A minibinder against a DUF982 domain-containing protein

Our starting design was a helical minibinder of 72 residues, resting on the strands and loops of a DUF982 domain-containing protein from the Rhizobium/Agrobacterium group.

The target sequence: MIRDAVVRVSADLNWNEPVSAVSRGLVLVTINGPAEAFDFLSNEWPARQGLIFEDARKAAMDALQGASRPADARSAFITACEDAGCLVRQIASR

The starting binder: MSEELRRALEELSREEGMSPEEALRIFREIHASEVARDAGGELNAREIMRGFKNESLFFRLFVLYLQDELAQ

Folding the sequences together gives this model.
Amino acid sequence: MIRDAVVRVSADLNWNEPVSAVSRGLVLVTINGPAEAFDFLSNEWPARQGLIFEDARKAAMDALQGASRPADARSAFITACEDAGCLVRQIASR
Amino acid sequence: MSEELRRALEELSREEGMSPEEALRIFREIHASEVARDAGGELNAREIMRGFKNESLFFRLFVLYLQDELAQ
């Protein structure tokens, strides 16, 4: 059964530095944290869903459930985006 | 324009017979459509991409295009 939204407010888990990636619909999307990363991986992923993709999706879910750090989900998400070729470097980000 | 983007545009030209200038125009239109989506108009970017023989190359080029635009 899907829980009623994320157990915690998902914005509290947001990263200080967002990630930009291009969706399968050719839209530049800014991903601010694990919730948005999970959504992007699940619904907007532009490439094959291999092991790196699955690891990133699991890391995002784990962060939402409090089982890992949001930073770990960010790192896994970036790795997946690099592998898929959809990562766009942030200009205004640190 | 980055060297990576330039080389990829040449590859697209060889595979699709489309000039680099025309490809860049298409990318600008897709990106502008995204920016203008609040105005109720939207280009069907996925349908445009599906018209190409090498969709993976098209996608990669669009990503590189956006990277280059944001670096300005």

Every structure and every change in binding that follows came from a computer model judging predicted interfaces, and none was measured.

The binder's second, third and fourth helices gathered around the target's L26, touching it through I30, A45, M49, F58, F59 and F62. Binder F59, F62 and V63 also met target V22, while binder Q67 hydrogen-bonded to the backbone of target R89. In each round, a script made replacements in the best design so far, which we will call the template.

We began with A39P and F59R. Binder A39 sat in a loop with no steady target contact, while F59, in helix 4, lay against target V22, L26, P46 and C86. Our model suggested that the pair hindered recognition of the target. The arginine kept L26 and P46 and hydrogen-bonded to the P46 backbone, but lost V22 and C86. A charged side chain probably suited this nonpolar patch poorly, although the proline could have contributed. The template stayed.

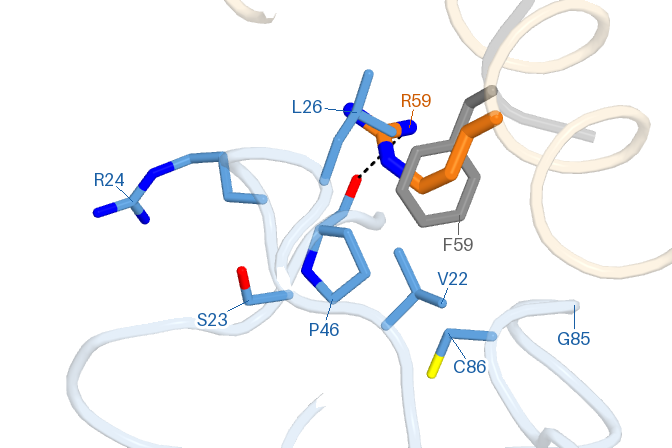
F59R near target V22, L26, P46 and C86, with the old side chain gray, the new one orange and target residues blue. Throughout, dashed lines are the polar contacts of just the one model drawn; only those that persist from model to model count as bonds in the text.

Round two combined A39P with F62Y, in helix 4, where the phenylalanine touched target V22 and L26. Per the model, the combination probably boosted affinity, and it became the template. Y62 kept L26 but not V22, and P39 stayed off the target. Binder E42 now met target V27, as it had in round one, so the shared proline may have repositioned the start of helix 3. Neither replacement could claim the gain alone.

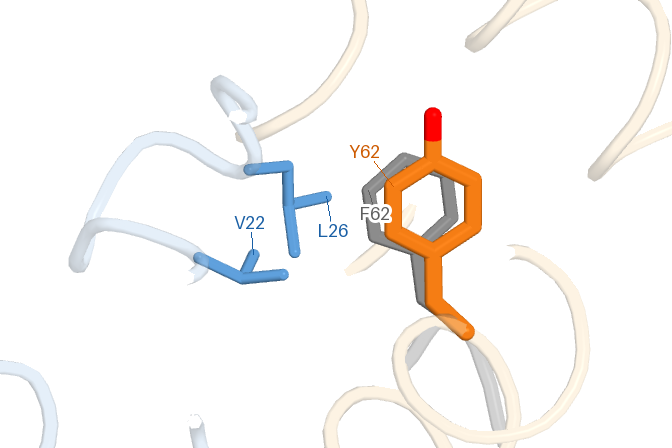
F62Y beside target V22 and L26.

Next came M1P and R46M. Binder M1 had no lasting contact, and R46, in helix 3, rested on target G25. For this variant, predicted affinity rose, and both replacements were carried forward. M46 still touched G25, and P1 remained free. In the starting design R46 had been close to target R24, so a neutral side chain may have eased repulsion, but the two changes were never separated.

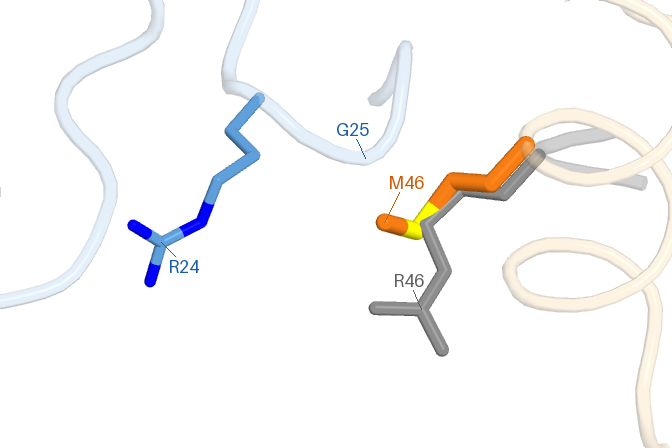
R46M beside target R24 and G25.

Round four tried I30M and V63W. Binder I30, in helix 2, only grazed target L26 at this stage, and V63 sat against target V22 and C86. The model flagged a possible large loss of affinity, and we kept the template. The variant could not be placed reliably, leaving no new contacts to read. Tryptophan may have been too bulky for the valine's place.

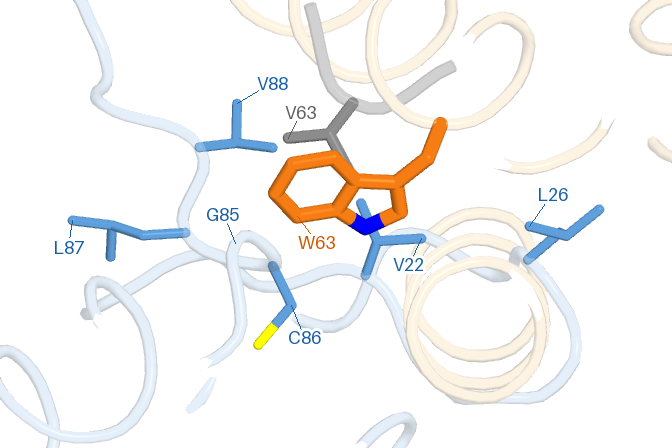
V63W near target V22 and C86, with the variant overlaid on the earlier design's pose.

Round five paired V63W with M49I, in helix 3, where the methionine touched target L26. The predicted outcome was a large loss of binding, again without a trustworthy pose. Two setbacks sharing the tryptophan made crowding at position 63 more plausible, though neither isolated it.

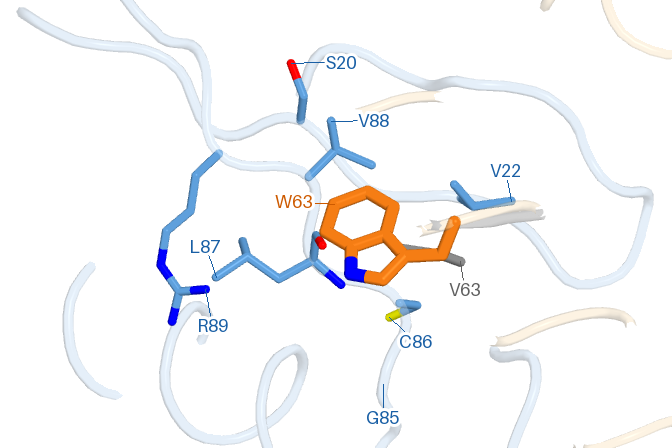
V63W near target V22, C86 and V88, again superimposed on the earlier pose.

Round six made a single replacement, Q67E. This helix 4 glutamine leaned on target R89 and hydrogen-bonded to its backbone. Our model suggested that Q67E enhanced recognition, and it joined the template. The glutamate preserved the backbone bond and now lay against target V88. A negative charge near R89 may have helped, but no salt bridge appeared in this design.

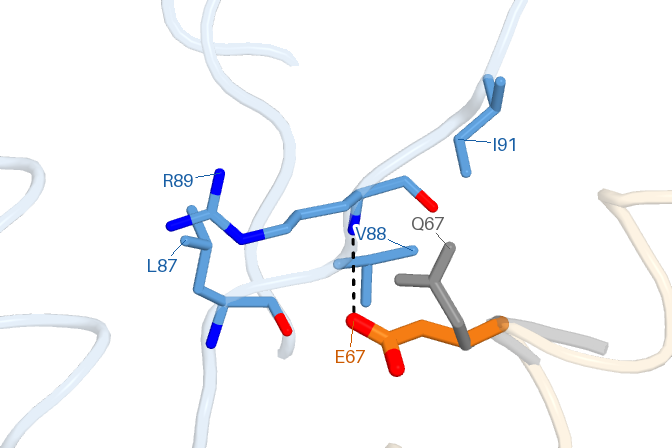
Q67E beside target V88 and R89.

Round seven took F59R by itself, replacing the ring that touched target V22, L26, P46 and C86. Per the model, this probably lowered affinity sharply. Of those four partners the arginine kept only P46, adding a hydrogen bond to the backbone of target A84. Binder F58 settled on target L26, V63 reached target V88, and E67 formed a salt bridge with target R89, yet the template still won. Here the loss belonged to one replacement, and the likely lesson was that scattered new contacts could not replace a well-seated hydrophobic ring.

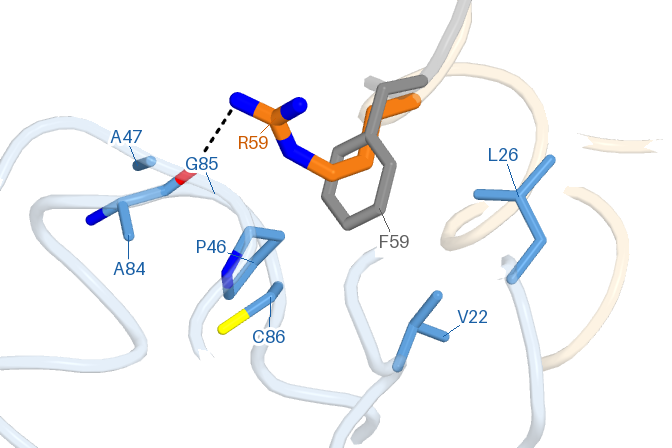
F59R among target V22, L26, P46, A84 and C86.

Then came E42K. Binder E42, in helix 3, touched target G25 and V27 and lay near the like charge of target E44. For the E42K variant, modelled affinity fell, so the glutamate stayed. You might have expected lysine to welcome that acidic neighbor, but it made no steady contact, and binder I30 also lost target L26. The glutamate's packing apparently outweighed any repulsion.

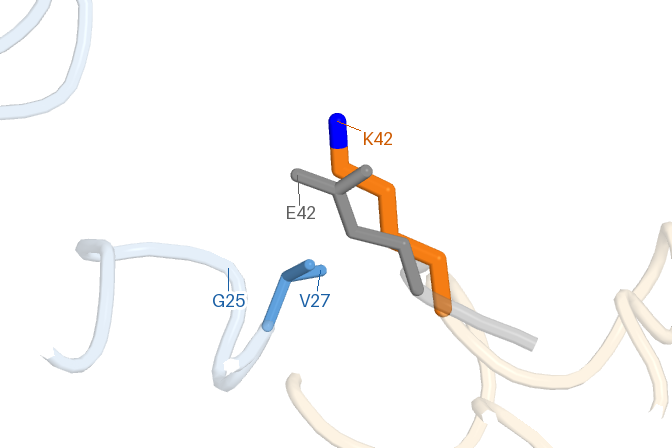
E42K beside target G25 and V27.

Round nine brought E34N together with F59R. Binder E34, in helix 2, touched target V27 and hydrogen-bonded to the backbone of L28, while F59 occupied its usual patch. The model flagged a possible steep drop in affinity, and the template stood. N34 kept V27 but moved its backbone bond to L26. R59 bonded to the P46 and A84 backbones while losing V22, L26 and C86. Since F59R alone had been so costly, the asparagine's effect was unclear.

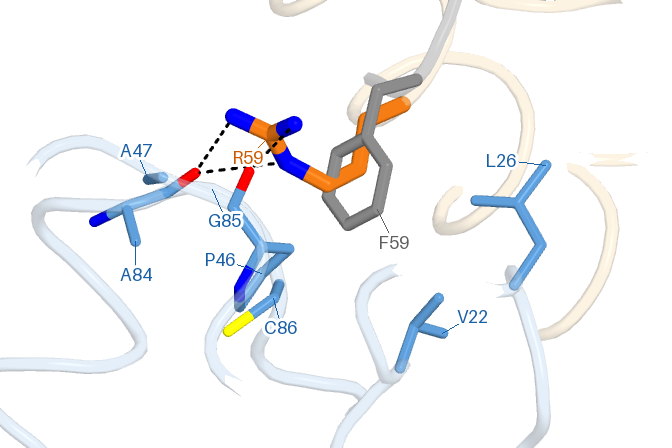
F59R near target V22, L26, P46, A84 and C86.

Round ten coupled F59R, in that same patch, with L64E, at a helix 4 position without steady target contact. The computed outcome was a large loss of binding, so neither was kept. E64 stayed off the target. R59 held V22 and P46 and made both backbone bonds, which apparently did not compensate for losing L26 and C86.

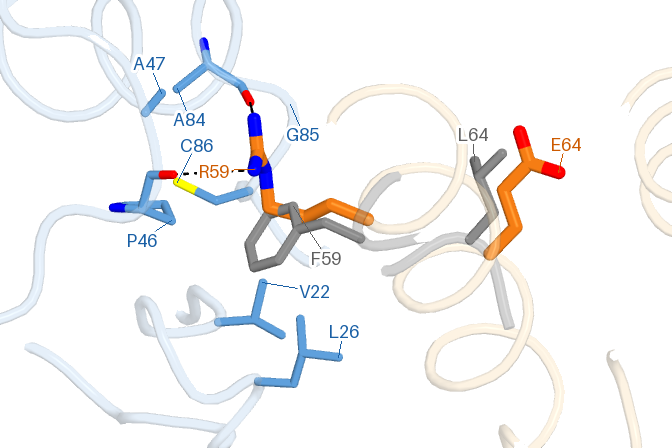
F59R and L64E, shown with target V22, L26, P46, A84 and C86.

Round eleven tried M18I in a binder loop and S33A in helix 2, where neither original residue held on to the target. Our model suggested that the pair left recognition essentially unaffected, and the template remained. The new side chains made no lasting contacts either, which probably explained the indifference.

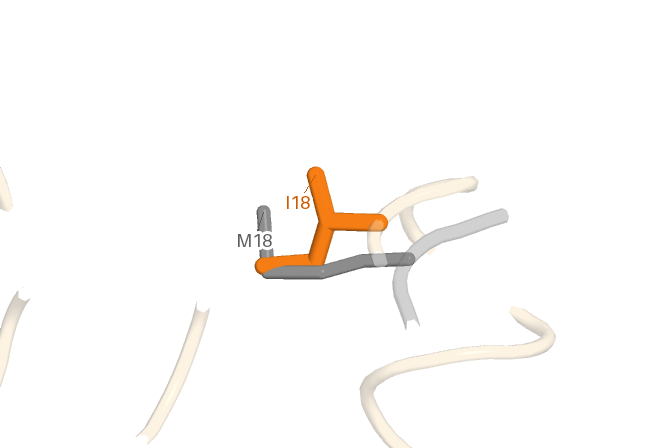
M18I, with no target residue near enough to be drawn.

In round twelve, F59R accompanied G41A, at a helix 3 glycine with no regular target partner. Per the model, the pair probably reduced affinity greatly, and it was set aside. A41 gained no contact, and R59 touched only target P46, bonding to its backbone. Any helix stabilization from the alanine was presumably too small to offset the missing ring.

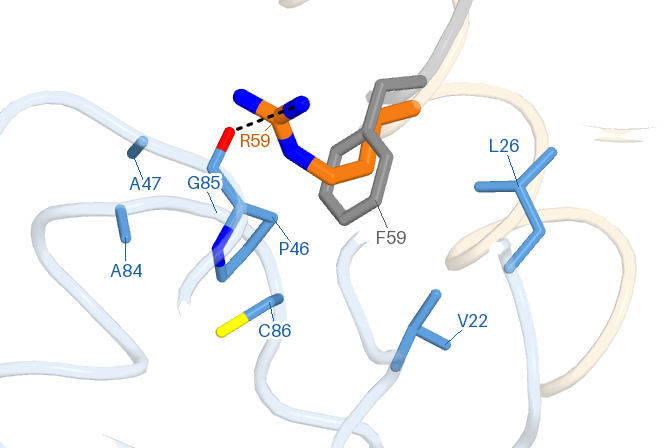
F59R with target P46 and nearby V22, L26 and C86.

Round thirteen put F59R with A36G, at a helix 2 alanine that lacked steady target contact. For this variant, predicted affinity fell far below the template's. G36 touched nothing consistently, and R59 kept target L26 and P46 but lost V22 and C86. The salt bridge between binder E67 and target R89 returned, and again seemed insufficient compensation.

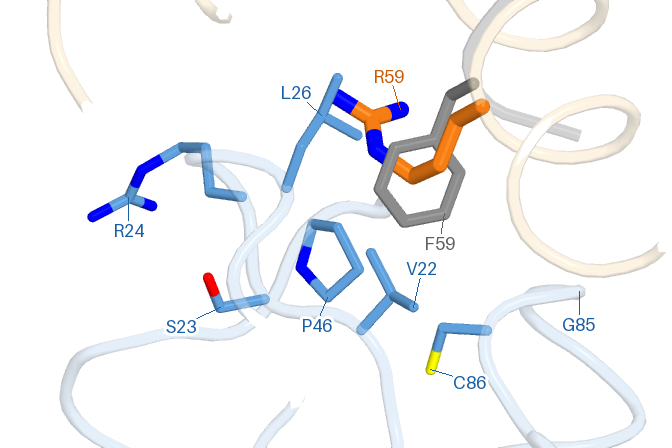
F59R near target V22, R24, L26, P46 and C86.

Round fourteen joined F59R to V35Q, another helix 2 position off the interface. The model flagged a possible major loss of affinity, and the template held. Q35 found no partner, and R59 was reduced to touching target P46 and bonding to its backbone. Whatever accompanied it, arginine never covered the whole patch as phenylalanine had.

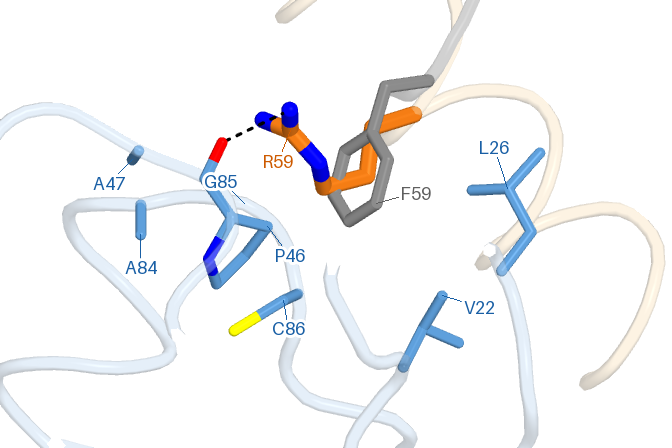
F59R alongside target V22, L26, P46 and C86.

Round fifteen tried E34T and F58Y. Binder E34 had its contact with target V27 and its bond to the L28 backbone, while F58, in helix 4, just brushed target L26. The predicted outcome was a large loss of binding, and both were discarded. T34 touched L26 and V27 but lost the hydrogen bond, and Y58 had no steady contact. Threonine may have been too short to reach that backbone, though the tyrosine could also have been responsible.

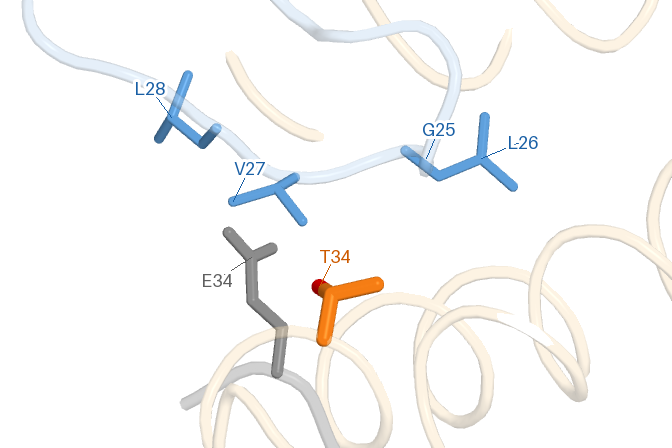
E34T beside target G25, L26, V27 and L28.

Round sixteen combined I30F and R60T. Binder I30 rested on target L26, and R60, in helix 4, hydrogen-bonded to the backbone of target G85. Our model suggested that the pair severely hindered recognition, and no dependable pose emerged. Crowding around L26 or the loss of arginine's reach could have mattered, but without contacts we could not tell.

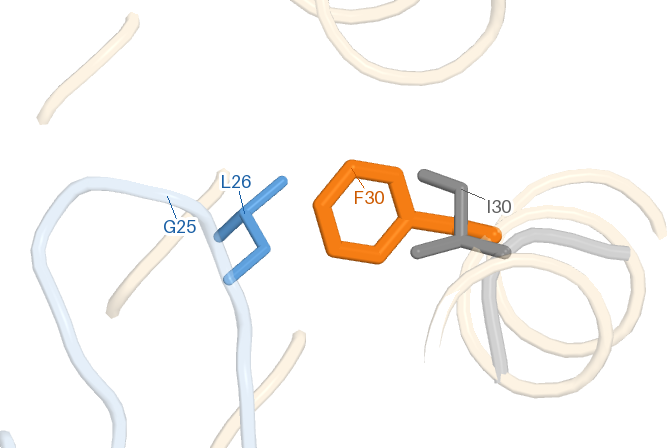
I30F near target G25 and L26, with the variant placed on the earlier design's pose.

The best design overall was therefore the template from round six, carrying M1P, A39P, R46M, F62Y and Q67E. It was predicted to bind far better than the start, with a confidently modelled interface.

Its sequence: PSEELRRALEELSREEGMSPEEALRIFREIHASEVARDPGGELNAMEIMRGFKNESLFFRLYVLYLEDELAQ

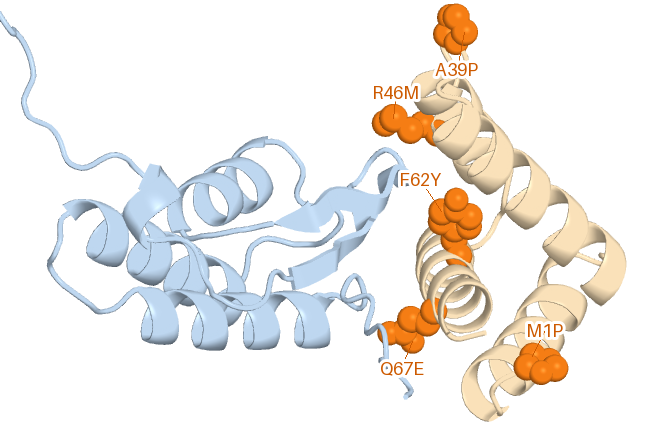
The whole final complex, with the target pale blue, the binder pale orange and side chains that differ from the start as orange spheres.

So what did this target want? The predictions favored hydrophobic cover for its L26, supplied by binder I30, A45, M49, F59 and Y62. The clearest preference was for phenylalanine at binder position 59, spanning target V22, L26, P46 and C86, with a compact valine at 63. Around that core, they favored binder E42 against target G25 and V27, and E67 against target V88 and the R89 backbone. With less direct evidence, they also favored a neutral methionine at 46, proline at 39, and long polar side chains at 34 and 60 that reached the target's backbone. They argued against arginine at 59 and lysine at 42, and more tentatively against bulky rings at 30 and 63.